Designing a minibinder for a Sphingomonas head-tail connector protein

The target was a head-tail connector protein from an unclassified Sphingomonas, possibly a single domain of it.

Target sequence: MLTVDQKRIILGENATTSDADVQLAYDLYRESLRNHVGADAGPDVYDTLDRLAAAAQRAVRNEVGWDVPAGDLDRPVIDTAASLLVGLWFANREAVAVGTQKAELPLSVTWLLMPIKKWVC

Starting binder: SERKKIIEYILRTVKSEYDFYGSKLKKMENSGSSNEEIIKLIKSYVDSLKRLIERYEELKKED

Structure prediction before any mutation:
């Protein structure tokens, strides 16, 4: 089970947002992910979504190169990219168990993130 | 084309999220028990999803 601090990181929420609001926002976010993958509610599904959401958000953050906070106009770009990854990984859960491999993000994710990516010179 | 397939996949995902959060926002506003700050954040989020949809609809038209 994710801690409130882990949920805050996933959502990009800062310390001024109350723990209760973070938990509510995360529950909404996780339900949006469940809706995206088309899975029935259940503790096994929610445990899987918690793990995949954390991994997907971390992968997107690493690709973008900066923390896009909750409330930023570009935050939905982050969350959509993460949802695409969660959908892919949920369908191929075997590959995700092996696939802490970091070869490539799907083209859909790369294209979505490109306009907001921090380019290192 | 592969470009159009990618754009359509992104659009489908964003539209689904827009509908989901829009529905939840309506319920939160009607309940009257929800925190004004979280409602404001969700409204802003829904508006940003709409703009993202509009951006990708325009990209789909280009050819």
């Amino acid at each position: 089970m994710l801690t409130v601090d882990q949920k805050r990181i996933i959502l990009g929420e800062n310390a001024t947002t109350s723990d209760a609001d973070v938990q509510l926002a995360y529950d909404l976010y996780r339900e949006s992910l469940r809706n995206h993958v088309g899975a029935d509610a259940g503790p096994d599904v929610y445990d899987t979504l918690d793990r995949l959401a954390a991994a997907a958000q971390r992968a997107v953050r690493n690709e973008v190169g900066w923390d896009v906070p909750a409330g930023d106009l570009d935050r939905p770009v982050i969350d959509t990219a993460a949802s695409l990854l969660v959908g892919l990984w949920f369908a191929n859960r075997e590959a995700v168990a092996v696939g802490t491999q970091k070869a490539e993000l799907p083209l859909s994710v790369t294209w979505l993130l490109m306009p907001i990516k921090k380019w290192v010179c | 084309s592969e470009r159009k397939k990618i754009i359509e996949y992104i659009l489908r995902t964003v539209k689904s999220e827009y509908d989901f959060y829009g529905s939840k926002l309506k319920k939160m506003e009607n309940s009257g028990s929800s925190n004004e700050e979280i409602i404001k954040l969700i409204k802003s989020y829904v508006d940003s999803l709409k703009r993202l949809i509009e951006r990708y609809e325009e990209l789909k038209k280009e050819d």

Every structure and binding effect described here was computed, not measured.

The first candidate, I10→V/N35→Q/I38→P/Y56→Q, was predicted to be a large step back from its parent, the best design so far. No reliable complex emerged. In the parent, binder I10 and Y56 lay against target L112, binder I38 touched target L24, and binder N35 hydrogen-bonded to target D21. Less hydrophobic cover and a proline in the second helix could both have hurt.

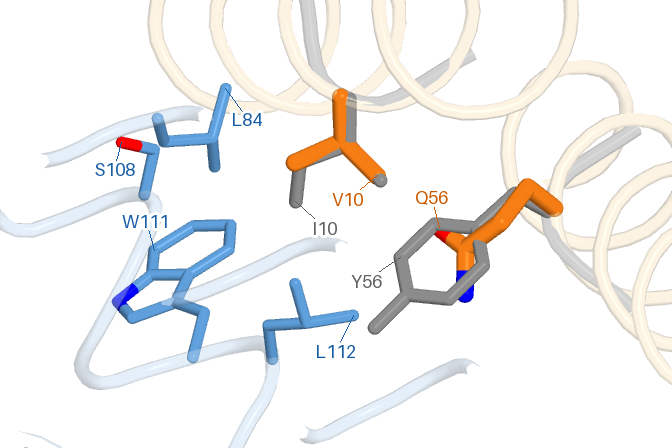
I10→V/Y56→Q overlaid on the parent's pose near target L84, S108, W111 and L112, with old side chains gray, new ones orange and target residues blue. Throughout, dashed lines are the polar contacts of just the one model drawn; the description keeps to bonds found in a majority of the models.

Following T13→V, the binder was predicted to bind about as strongly as before. Valine is threonine's shape with a methyl replacing the hydroxyl, and it met the same target residues, H36 and L84. The parent stayed.

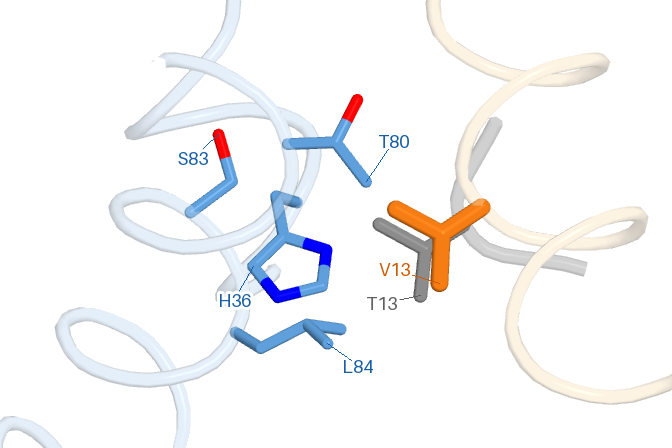
T13→V beside target H36, T80, S83 and L84.

I6→T/S16→T/E17→Q/Y21→F appeared detrimental to predicted binding. Binder T6 still reached target L107, S108 and W111, though with a smaller, more polar side chain, and F21 added target L28 to its contact with S32. But binder position 16 lost its hydrogen bond to target N35, and position 17 kept its bond to S83 but not to T80. Those losses may have outweighed the added packing.

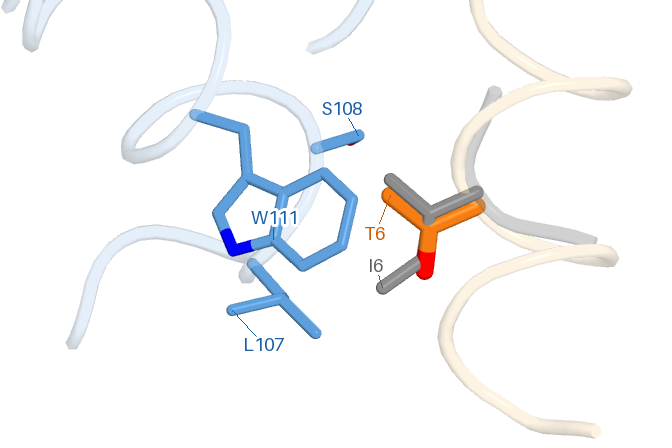
I6→T beside target L107, S108 and W111.

For F20→Y, the computed effect was strongly unfavorable. Binder F20 had rested on target E31, S32 and N35, and with just a hydroxyl added, the binder no longer settled into a dependable pose. The old contacts did not explain so large a drop.

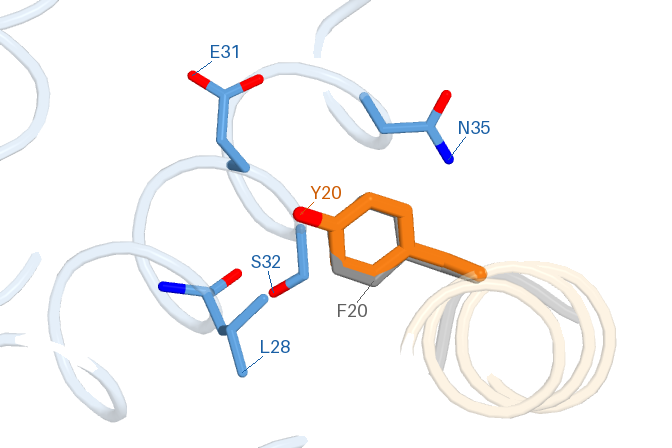
F20→Y overlaid on the parent's pose near target L28, E31, S32 and N35.

R3→N/I6→M/F20→E/S48→D yielded a binder expected to grip far less firmly than the parent. Its placement was uncertain. The changes disturbed both binder residues touching target W111 and put acids beside target E31 and P76, where charge repulsion or the cost of burying a charge may have counted against them.

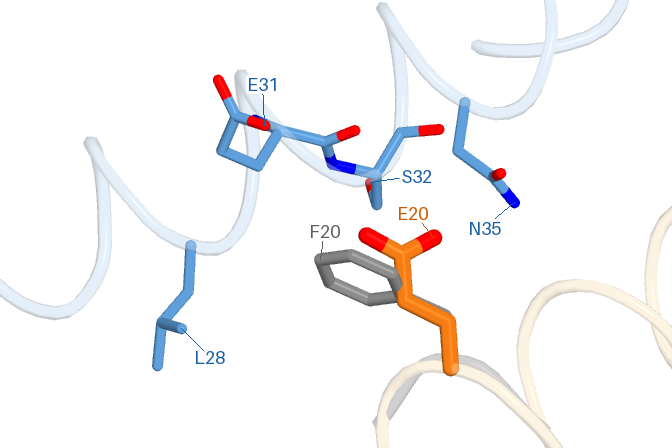
F20→E overlaid on the parent's pose near target L28, E31, S32 and N35.

Predicted affinity after V14→L/E17→M/F20→N/L52→R stood far below the parent's. Again there was no trustworthy pose. Methionine could not reproduce binder E17's hydrogen bonds to target T80 and S83, asparagine removed the ring at position 20, and arginine brought charge to hydrophobic target V77.

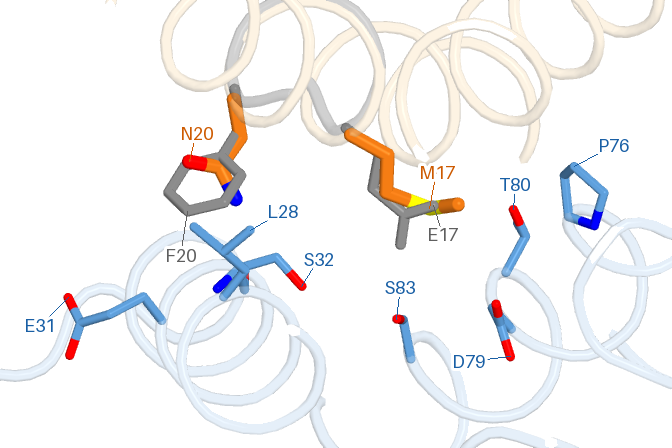
E17→M/F20→N overlaid on the parent's pose near target L28, E31, S32, P76, D79, T80 and S83.

The candidate I6→F/M28→F/L49→E/R51→F was a severe regression in the modelling. It had no convincing docked position. Binder M28 and R51 had only grazed the target, whereas I6 had sat against target W111 and L49 against P76. A bulky ring and an acid may have suited those nonpolar contacts poorly.

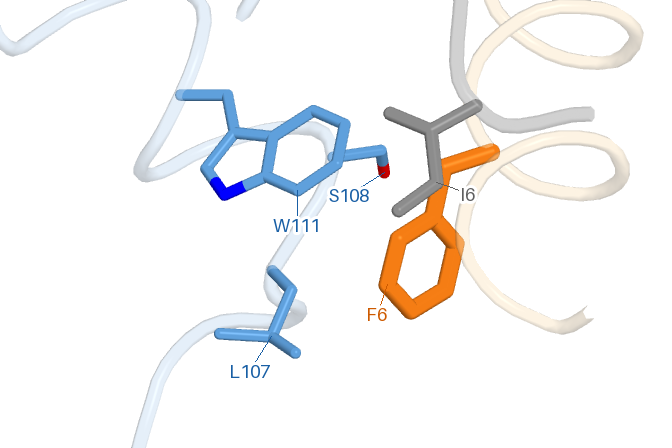
I6→F beside target L107, S108 and W111.

Following F20→W/L41→H, the binder was predicted to bind more weakly. Binder W20 kept the contacts with target E31, S32 and N35, while H41 brushed target E13 but no longer G71. Binder E17 lost its hydrogen bond to target S83, perhaps because the larger ring shifted the helix.

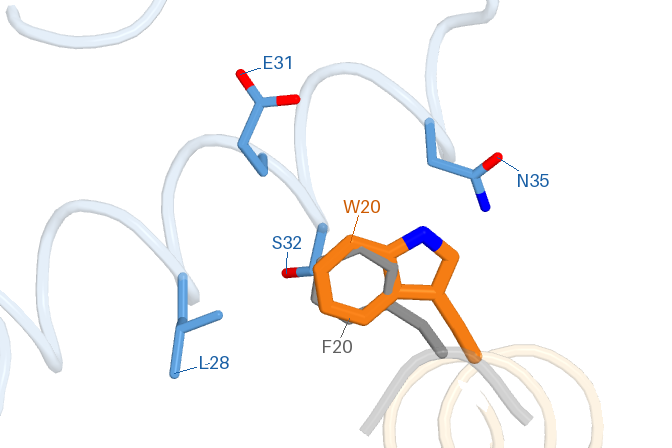
F20→W beside target L28, E31, S32 and N35.

Y9→M/F20→Y appeared highly detrimental to computed binding. The complex was left unresolved. Binder Y9 had covered target L84 and S108, but since F20→Y alone had already done similar damage, this said little about methionine.

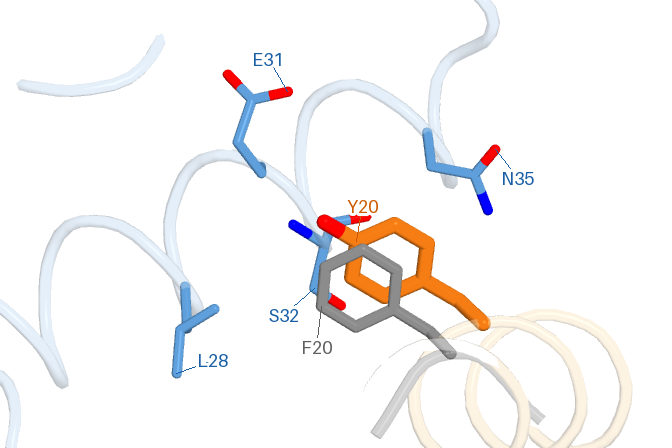
F20→Y beside target L28, E31, S32 and N35.

For I38→L, the predicted effect was essentially null. Leucine, of the same size and similarly hydrophobic, still lay on target L24. A new contact between binder R55 and target P115 brought no evident benefit, and the parent was kept.

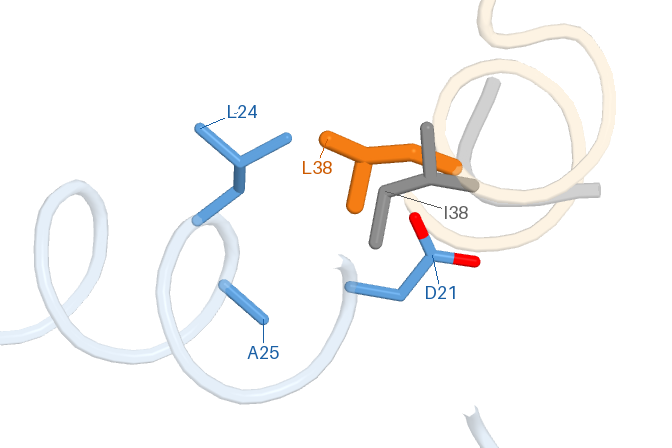
I38→L beside target D21, L24 and A25.

R3→Q/S16→A/Y21→S/Y45→F yielded a binder modelled to hold the target much less firmly. It found no well-defined pose. The changes removed the hydroxyls through which binder S16 and Y45 had bonded to target N35 and D79, and shortened the side chains facing target W111 and S32. Any of these could have mattered.

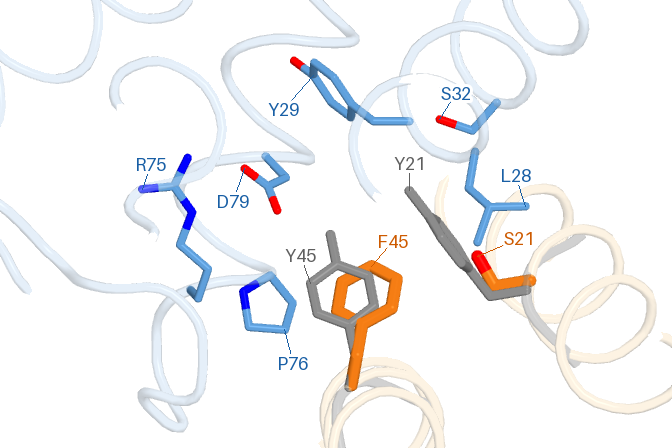
Y45→F/Y21→S overlaid on the parent's pose near target L28, Y29, S32, R75, P76 and D79.

Expected affinity after Y45→Q/L52→Y fell far below the parent's. Binder Y45 had spanned target R75, P76 and D79, hydrogen-bonding to the last, but glutamine reached only P76. Binder Y52 still touched target V77, yet V14 came off target T80 and L49 off P76, suggesting that the middle of the interface had loosened.

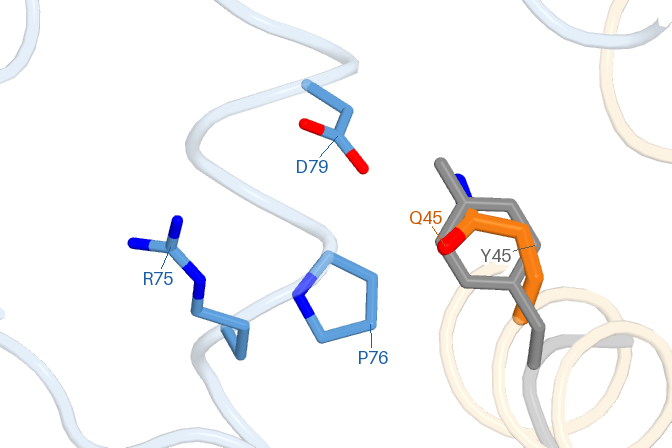
Y45→Q beside target R75, P76 and D79.

The candidate I6→Q/T13→W was a major predicted setback. The binder could not be placed with confidence. Glutamine put a polar group against target L107 and W111, and tryptophan may have been too large for the spot by target H36 and L84, which had accepted threonine and valine.

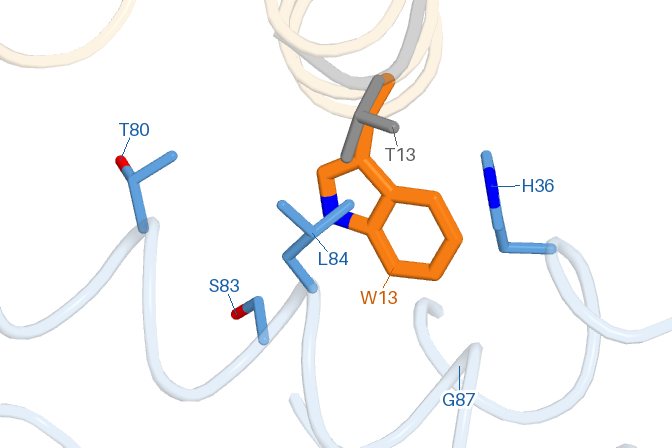
T13→W beside target H36, T80, S83, L84 and G87.

Following T13→V/N35→S, the binder was predicted to bind more strongly. Binder V13 kept target H36 and L84, and in the binder's loop S35 preserved the hydrogen bond to target D21. The shorter serine may have drawn that end closer, since binder I38 now touched D21 too. Valine alone had been neutral, which pointed to serine or the pairing. This candidate became the parent.

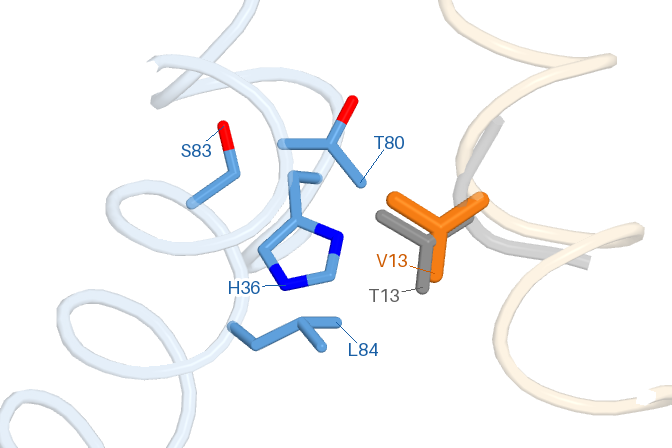
T13→V beside target H36, T80, S83 and L84.

S48→G appeared beneficial to predicted binding. Binder S48 had pressed on target P76, whereas glycine only skimmed L73 and P76. Meanwhile binder L41 gained target A70, and binder S44 hydrogen-bonded to the backbone of target G71. Removing the side chain probably let the second helix settle against this target loop. The change was carried forward.

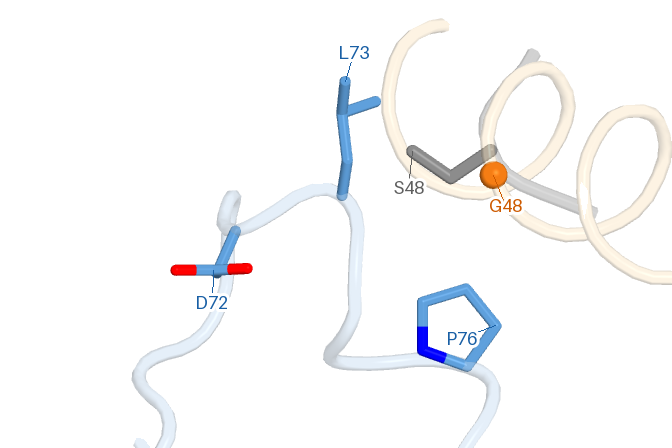
S48→G beside target D72, L73 and P76.

For I6→F/F20→Y/Y21→M/I38→L, the computed effect was heavily unfavorable. Binder F6 lost target L107, M21 left target S32, and I10 came off target S108. Binder Y20 only retained the contacts with target E31 and S32, while L38 traded target D21 for A25. Binder E17 switched its hydrogen bonding from target T80 and S83 to S32. The thinner packing along the first helix was a plausible cause.

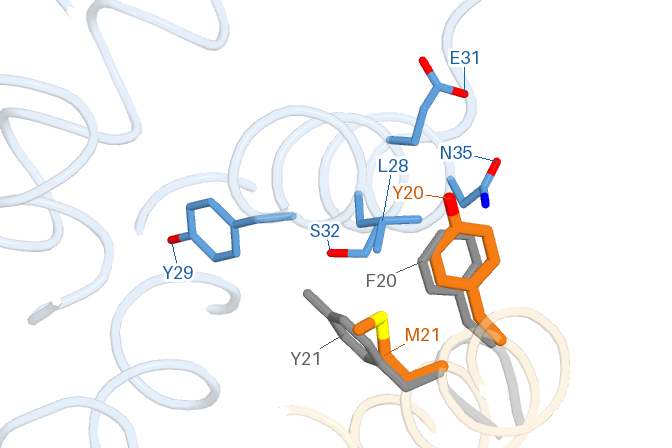
F20→Y/Y21→M beside target L28, Y29, E31, S32 and N35.

Y9→E/F20→Y/D47→K/L49→Y yielded a binder predicted to grip more firmly than the parent. Binder Y20 left target E31, packed against L28 and S32, and hydrogen-bonded to the L28 backbone, which phenylalanine's ring could not do. Binder K47 reached target L73, where aspartate had made no lasting contact, while E9 kept target L84 and Y49 kept P76. Binder V13 moved from target H36 to T80, and E17 again switched to S32, so that switch did not separate gains from losses. Tyrosine at position 20 seemingly depended on its surroundings, and no single change could be credited. All four were kept.

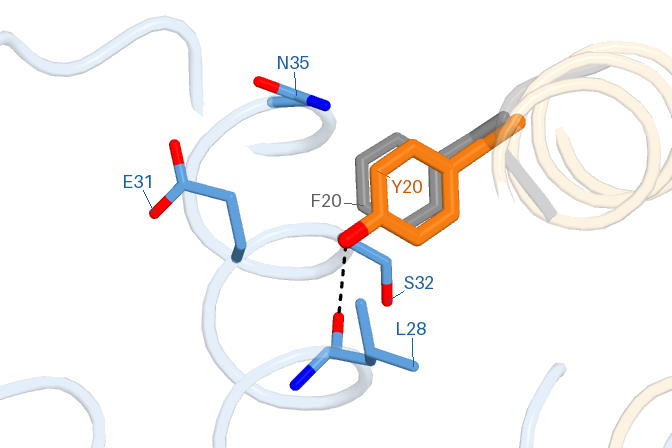
F20→Y beside target L28, E31, S32 and N35.

That candidate was the best overall, with a confidently modelled interface and predicted binding far better than at the start. It carried Y9→E/T13→V/F20→Y/N35→S/D47→K/S48→G/L49→Y.

Final binder: SERKKIIEEILRVVKSEYDYYGSKLKKMENSGSSSEEIIKLIKSYVKGYKRLIERYEELKKED

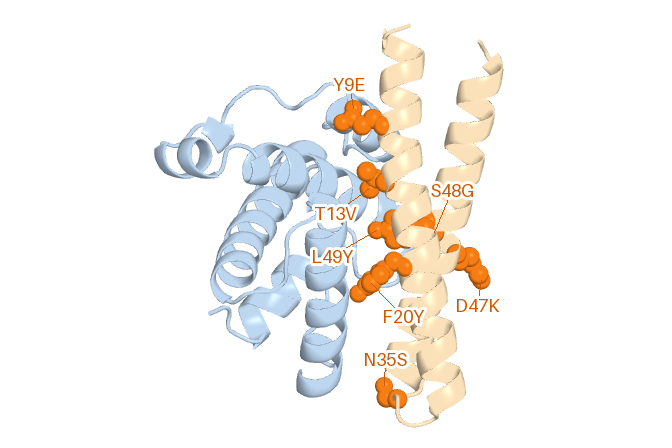
The final complex, with the target pale blue, the binder pale orange and side chains differing from the start as orange spheres.

So what did this target want? The predictions favored hydrophobic cover from binder I6, I10 and Y56 over target L107, W111 and L112, compact side chains at binder 13 and 14 by target T80 and L84, and nonpolar surface at binder 49 and 52 over target P76 and V77. They favored glutamate at binder 17 for hydrogen bonding, and an aromatic ring at 20, with tyrosine succeeding only in the combination where it bonded to the target L28 backbone. Serine at binder 35 suited target D21, isoleucine or leucine at 38 suited target L24, and glycine at 48, the one gain from a lone change, appeared to make room at the target loop.

The predictions discouraged replacing binder I6, Y21 or Y45, although Y45 was no longer among the final contacts. They also weighed against great bulk at 13, proline at 38, and charges at 20, 48, 49 or 52. Those warnings all came from combined changes, so each remained an inference.